Mutating a nanobody against a Nonomuraea I36 peptidase inhibitor

An arginine stands out on the surface we are looking at, a positive charge on a strand, among aromatic and acidic neighbours. It belongs to our target, a protein of peptidase inhibitor family I36 from Nonomuraea, or possibly one domain of it.

The target sequence: MNLSRSTAVALAAIAMTGPLLSTAGPAAARSASAWNCTSLSGSSDSTSDKGGRDVWAECHKGNEWVRAYFRAYKETLELEDHHGSDPNSVVAYLTVAGVGTARFEGAGLRDRSYDEGKAVSVKVCTSDSSTKVCHTQGGGRT

The starting nanobody: EVQLVESGGGVVQPGGSLRLSCVASRISSSNDPMAWYRQTPGNQRDWLATIYSNGAIFYADSVKGRFTVSRDNAKNTVYLQMNSLRPEDTALYYCRDVTHLYWGQGTLVTVSS

Structure prediction before any mutation:
Amino acid sequence: MNLSRSTAVALAAIAMTGPLLSTAGPAAARSASAWNCTSLSGSSDSTSDKGGRDVWAECHKGNEWVRAYFRAYKETLELEDHHGSDPNSVVAYLTVAGVGTARFEGAGLRDRSYDEGKAVSVKVCTSDSSTKVCHTQGGGRT
Amino acid sequence: EVQLVESGGGVVQPGGSLRLSCVASRISSSNDPMAWYRQTPGNQRDWLATIYSNGAIFYADSVKGRFTVSRDNAKNTVYLQMNSLRPEDTALYYCRDVTHLYWGQGTLVTVSS
Repeated sequence: MNLSRSTAVALAAIAMTGPLLSTAGPAAARSASAWNCTSLSGSSDSTSDKGGRDVWAECHKGNEWVRAYFRAYKETLELEDHHGSDPNSVVAYLTVAGVGTARFEGAGLRDRSYDEGKAVSVKVCTSDSSTKVCHTQGGGRT
Repeated sequence: EVQLVESGGGVVQPGGSLRLSCVASRISSSNDPMAWYRQTPGNQRDWLATIYSNGAIFYADSVKGRFTVSRDNAKNTVYLQMNSLRPEDTALYYCRDVTHLYWGQGTLVTVSS
């Protein structure tokens, strides 16, 4: 049995068999202790576009936040920027399988036409600055 | 299609209180994030507060401590309790289901002495 080098940092989440170990789960990654981009990001089936899926990336630091929201319905991307402590604009990237990646800067609603059934991901960045934090969320579909 | 109906706006003196209501259609899920915004003429809508299904609630600094969002799932209703109202709170107030594209008509709040 060869553990290939160390990529086996498969510290199972503690929920192995046997008595659940009280061992720590994976240590929290070094947090950019200000921004949480994971707990409120996601994807879901569209209620208005059968077969489509919405996907959104959302980052919060206290009451400051940014969001890029792709809706399969009308194939829209909506950016919100409530990061008032940083004068630079929110940035998002919309990636559509077979099409490529488009960059959007600043709050607002955009639409584009795509063929149906393409996988979609969105990336939101808290600003267009050297201190930005970014998150990519997959699971969308046109 | 989802329809949100805002109500409870009116005229109130500075320092007063109002409670706004947002009634969601039966199609809106209690799992949907719900948010309040307001808008003055000639300006973009300002975000005020969001309540998420996981219990997280966020407020804009301009209203934190004065405004409170709550949800009554039995009535499919989200509330905005507004206290210590100021003339600068005069605006058209909107409720939004974050998952949906369109805006409702809003309810007007006027704070004047």

Nothing here has been tested at the bench; every structure and every change in binding is a model's prediction. Residues are numbered sequentially along each chain, not by an antibody scheme.

That arginine is R71, and the binder's CDR3 backbone hydrogen-bonds to it. Nearby, binder R96 pairs with target E78 and E80, and binder L101 rests against target Y73, T76 and L109. In CDR2, Y52 and F58 meet target L40, while framework W47 covers target W65 and H82. This is our first working design.

Design 1. We begin in CDR3 with H100->Q, which is predicted to strengthen binding. The histidine only grazes target T47 and R71, and glutamine does the same while also brushing S48. A flexible amide may suit this polar spot, but such light contacts explain little. Q100 enters the working design.

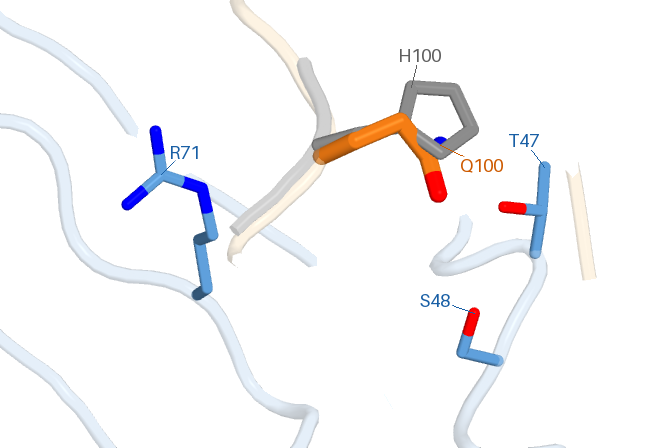
H100->Q, with the old side chain in gray, the new one in orange, and target T47, S48 and R71 in blue. In every panel, a dashed line is a polar contact in that particular model; only those that persist from model to model count as bonds in the text.

Design 2. With F58->L in CDR2, predicted binding is about unchanged. The ring lies against target L40 and H60, whereas leucine turns to W65. Binder Y52 loses a hydrogen bond to target H60, while binder E1 and T99 gain contacts with target S48 and Y69, respectively. These exchanges may cancel out, and we keep F58.

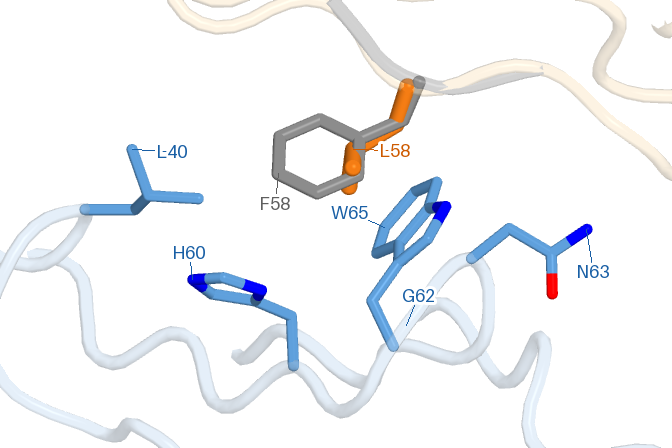
F58->L beside target L40, H60 and W65.

Design 3. Back in CDR3, T99->I makes predicted affinity decrease sharply. The backbone hydrogen bond to target R71 survives, but binder V98 leaves target Y69, and binder Y52 loses its bond to target H60. Perhaps the bulkier, nonpolar side chain changes how the loop sits. T99 stays.

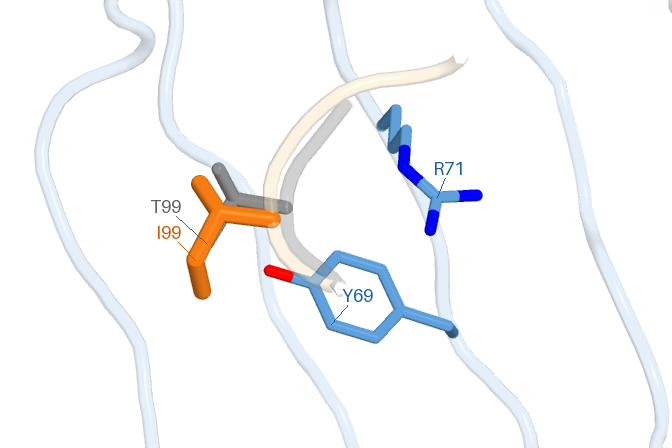
T99->I with target Y69 and R71.

Design 4. Adding a hydroxyl through F58->Y leaves predicted binding essentially the same. Tyrosine keeps the ring's contacts with target L40 and H60 and also reaches G62. The hydroxyl finds no hydrogen-bond partner on the target, so the ring presumably does the work. We stay with phenylalanine.

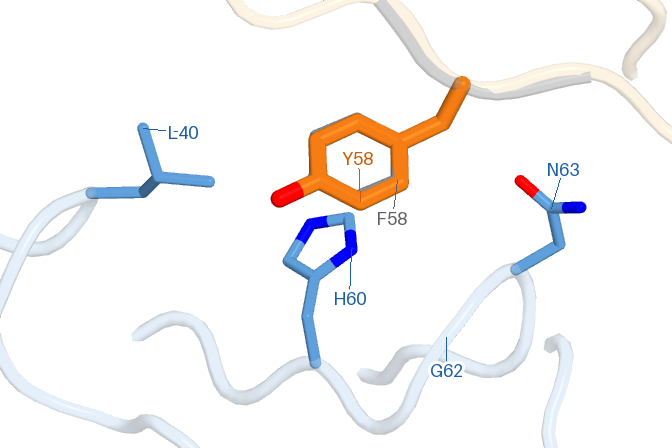
F58->Y near target L40, H60 and G62.

Design 5. Now take V98->P in CDR3: predicted affinity increases. Like valine, proline sits against target Y69 and bonds to R71 through its backbone, and it also touches R67. Its ring may hold the loop in a suitable shape. The gain comes even though binder R96 loses its salt bridge to target E80, binder T99 its bond to target R71, and binder Y102 its contact with target Y73. The working design now carries V98->P/H100->Q.

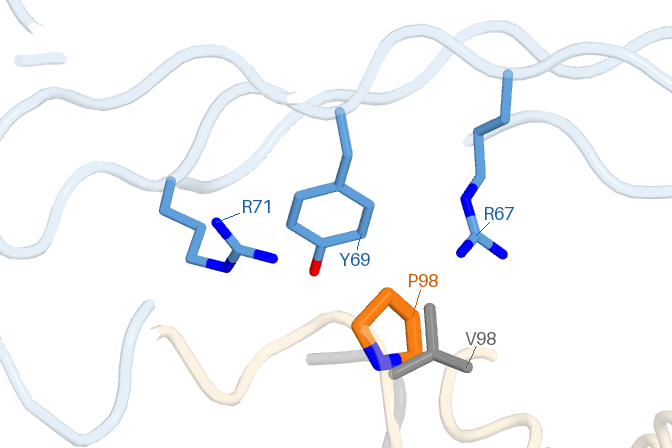
V98->P with target R67, Y69 and R71.

Design 6. The CDR2 mutation T50->R is predicted to weaken binding. Threonine hardly reaches target W65; arginine leans on it and forms a salt bridge with E58. But its charge also lands near target R67, and the binder loses the Y52 bond to target H60 and the F58 contact with target G62. Repulsion and crowding plausibly outweigh the new bridge, and we retain T50.

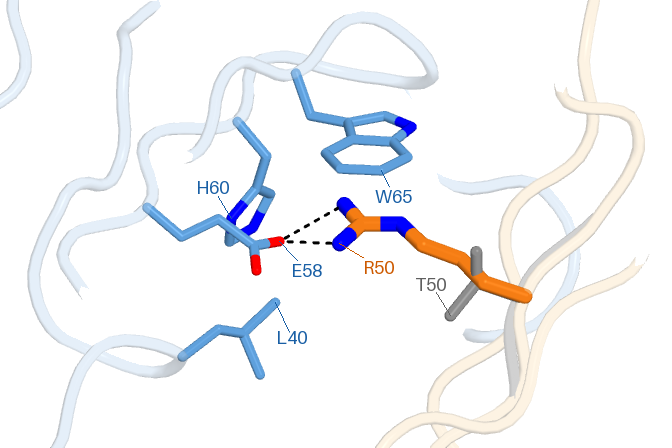
T50->R among target E58, H60 and W65.

Design 7. When we remove a CDR3 side chain with L101->G, predicted binding is far weaker. Leucine nestles among target Y73, K74, T76 and L109, and with glycine the model cannot place the binder reliably. Lost hydrophobic contact is a likely cause, perhaps along with a looser loop. L101 remains.

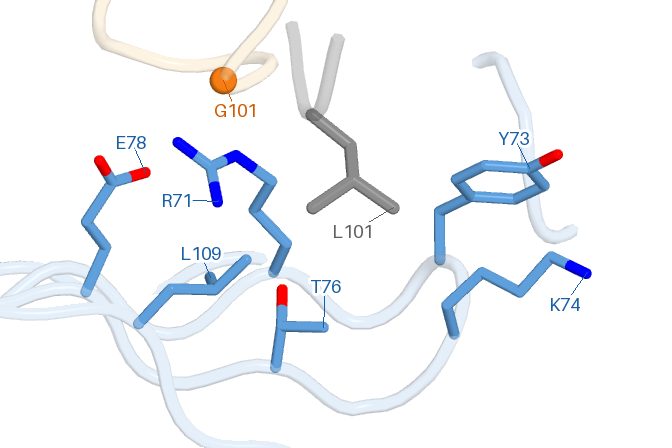
L101->G laid onto the earlier design's pose, with target Y73, K74, T76 and L109.

Design 8. For P98->R, predicted binding is reduced. Arginine keeps proline's contacts with target R67, Y69 and R71, reaches W56, bonds to the L40 backbone and pairs with E58. Yet it brings a like charge close to target R67, removes proline's rigidity and costs binder Y52 its bond to target H60. Any of these could offset the added contacts. Proline stays.

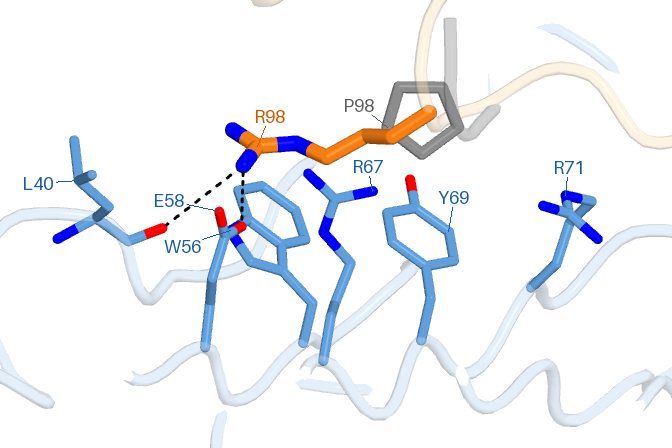
P98->R with target L40, W56, E58, R67, Y69 and R71.

Design 9. Predicted affinity decreases with F58->R. Phenylalanine covers target L40, H60 and G62. Arginine gives up L40, lies along H60 and N63, and hydrogen-bonds to H60 and the G62 backbone, while binder Y52 loses its own bond to H60. Polar contacts seem a poor trade for nonpolar cover here, and we set the mutation aside.

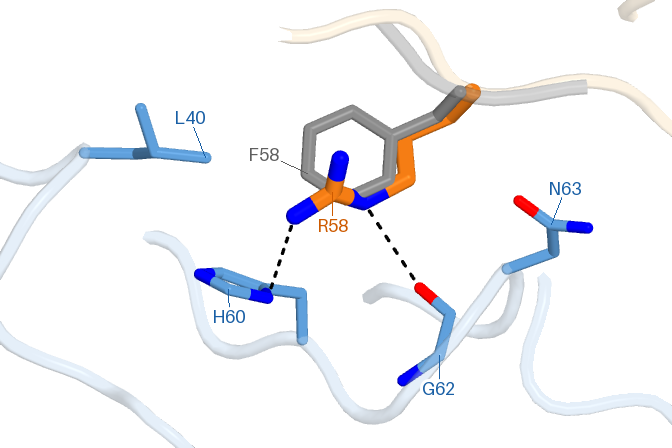
F58->R beside target L40, H60, G62 and N63.

Design 10. T99->Y is predicted to weaken binding greatly. In the working design, threonine just skims target D54, Y69 and R71. Tyrosine bonds to target S44 and, through its backbone, to R71, while binder Q100 loses its backbone bond to R71. These contacts do not explain so large a drop, though both isoleucine and tyrosine suggest that bulk is unwelcome. We keep threonine.

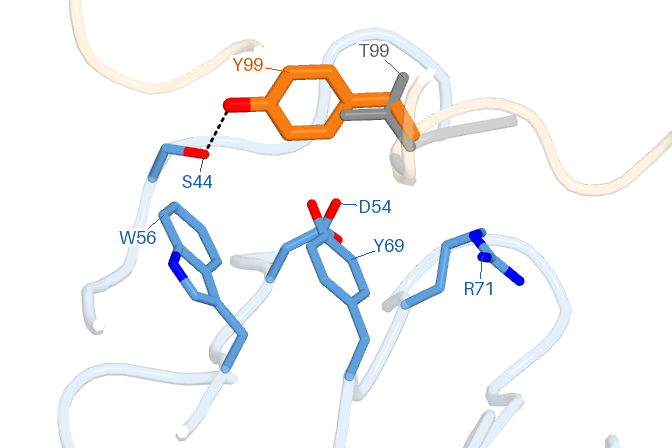
T99->Y near target S44, D54, Y69 and R71.

Design 11. Swapping isomers with L101->I leaves predicted affinity roughly level. Isoleucine holds on to target Y73 and K74 and exchanges T76 and L109 for R71. A hydrophobic side chain of this size apparently serves with either branching. The working design keeps leucine.

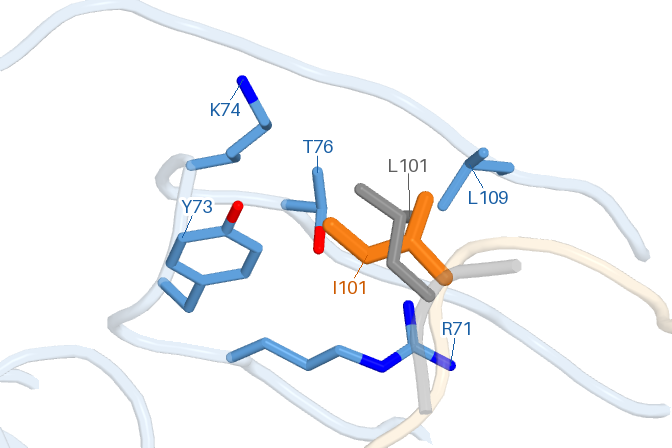
L101->I among target R71, Y73, K74, T76 and L109.

Design 12. Next comes F58->S, and predicted binding is greatly reduced. The model finds no dependable arrangement for the complex. Serine is small and polar, and probably cannot replace the ring's cover of target L40, H60 and G62. F58 stays.

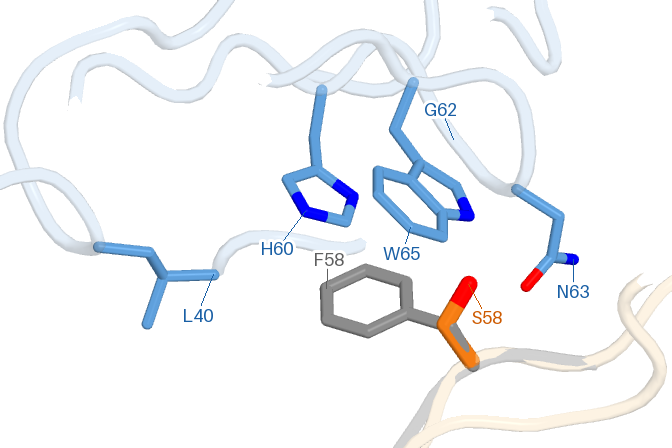
F58->S laid onto the earlier design's pose, with target L40, H60 and G62.

Design 13. With L101->D, predicted affinity decreases steeply, and the binder's placement becomes uncertain. You might expect an acid to welcome target K74. But leucine's other partners there are Y73, T76 and L109, and shielding a charge from water among them is likely to be costly. We leave leucine in place.

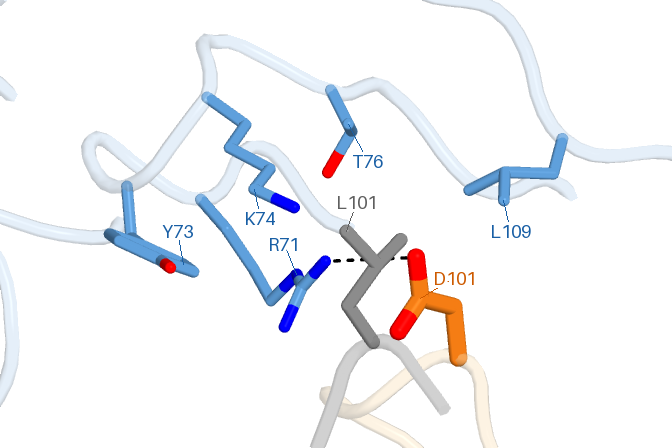
L101->D with target Y73, K74, T76 and L109.

Design 14. In CDR2, Y52->R gives much weaker predicted binding. Tyrosine rests against target L40 and hydrogen-bonds to E58 and H60. Arginine could in principle pair with E58, but no convincing complex emerges. It may lack the shape to do the tyrosine's jobs, and we discard it.

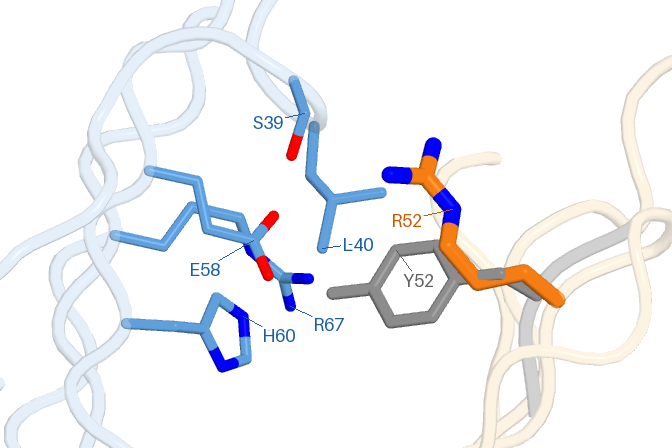
Y52->R laid onto the earlier design's pose, with target L40, E58, H60 and R67.

Design 15. After F58->V, predicted binding is weaker. Valine touches target N63 in place of L40, H60 and G62. New hydrogen bonds, from binder D61 to target N63 and from the binder's T99 backbone to target R71, do not compensate. Since leucine is tolerated, size seems to matter as well as hydrophobicity. We retain F58.

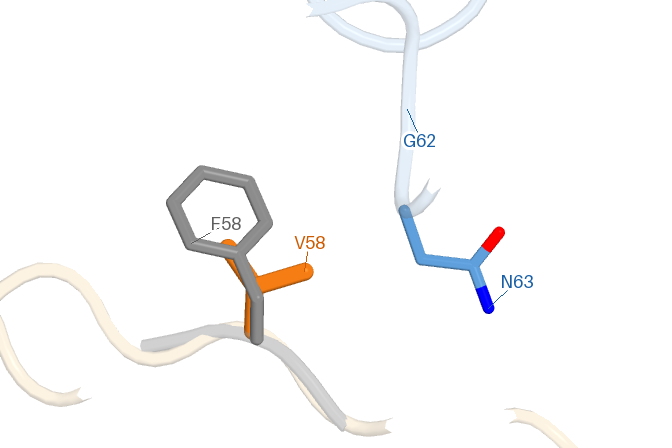
F58->V, with the old binder laid onto the new pose, beside target G62 and N63.

Design 16. Y52->M is predicted to weaken binding severely, leaving no trustworthy pose to inspect. Methionine offers nonpolar surface for target L40, but it cannot reproduce tyrosine's hydrogen bonds to E58 and H60. Taken with the arginine result, this suggests a need for the ring, the hydroxyl or both. Tyrosine stays.

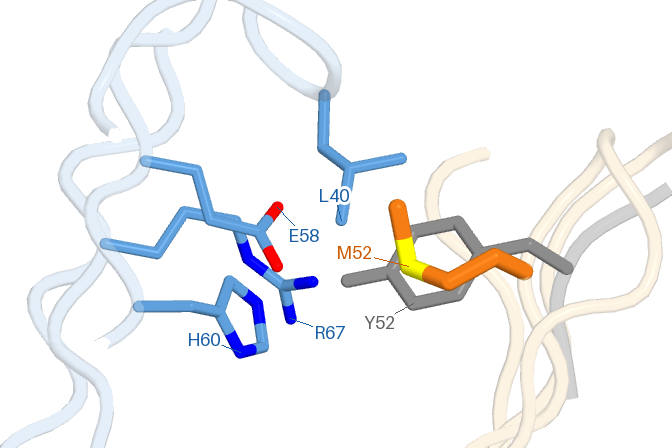
Y52->M laid onto the earlier design's pose, with target L40, E58 and H60.

Design 17. At the base of CDR3, R96->G brings a large decrease in predicted affinity. Arginine forms a salt bridge with target E78 despite lying close to target R71. Glycine removes attraction and repulsion together, and the model no longer settles on a complex. The bridge probably matters more than the repulsion, although added flexibility could also contribute. We keep R96.

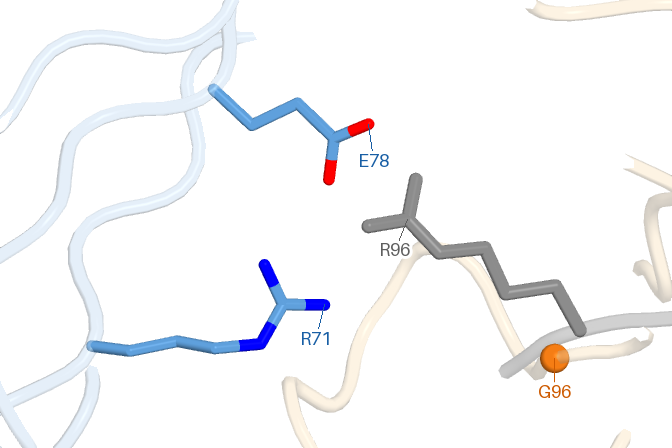
R96->G with target R71 and E78.

So the best design overall carries V98->P/H100->Q. Its predicted binding is stronger than that of the starting nanobody, and its interface is modelled with confidence.

The final sequence: EVQLVESGGGVVQPGGSLRLSCVASRISSSNDPMAWYRQTPGNQRDWLATIYSNGAIFYADSVKGRFTVSRDNAKNTVYLQMNSLRPEDTALYYCRDPTQLYWGQGTLVTVSS

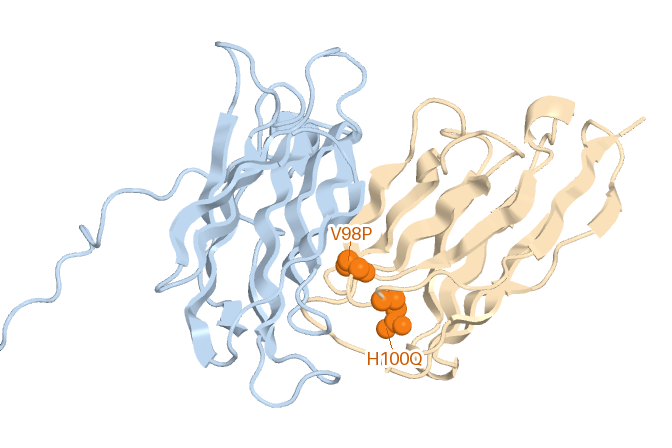
The whole final complex, with the target in pale blue, the binder in pale orange, and the side chains changed by V98->P/H100->Q as orange spheres.

What, then, does this target want? In CDR3, the predictions favor arginine at 96 facing target E78, proline at 98 against target R67 and Y69, and glutamine over histidine at 100, with target R71 held by the loop's backbone. At 101, they favor leucine or isoleucine against target Y73 and K74. In CDR2, they favor tyrosine at 52, linking target L40, E58 and H60, and a large, uncharged side chain at 58, whether phenylalanine, tyrosine or leucine. Binder N31, Y37, W47 and Y59 also make contact, but their preferences are untested.

The predictions argue against shrinking binder positions 58, 96 or 101, putting charge in place of the nonpolar contacts at 58 or 101, and adding bulk at 99. They also discourage reaching for target E58 with an arginine from binder position 50 or 98, probably because target R67 is waiting beside it.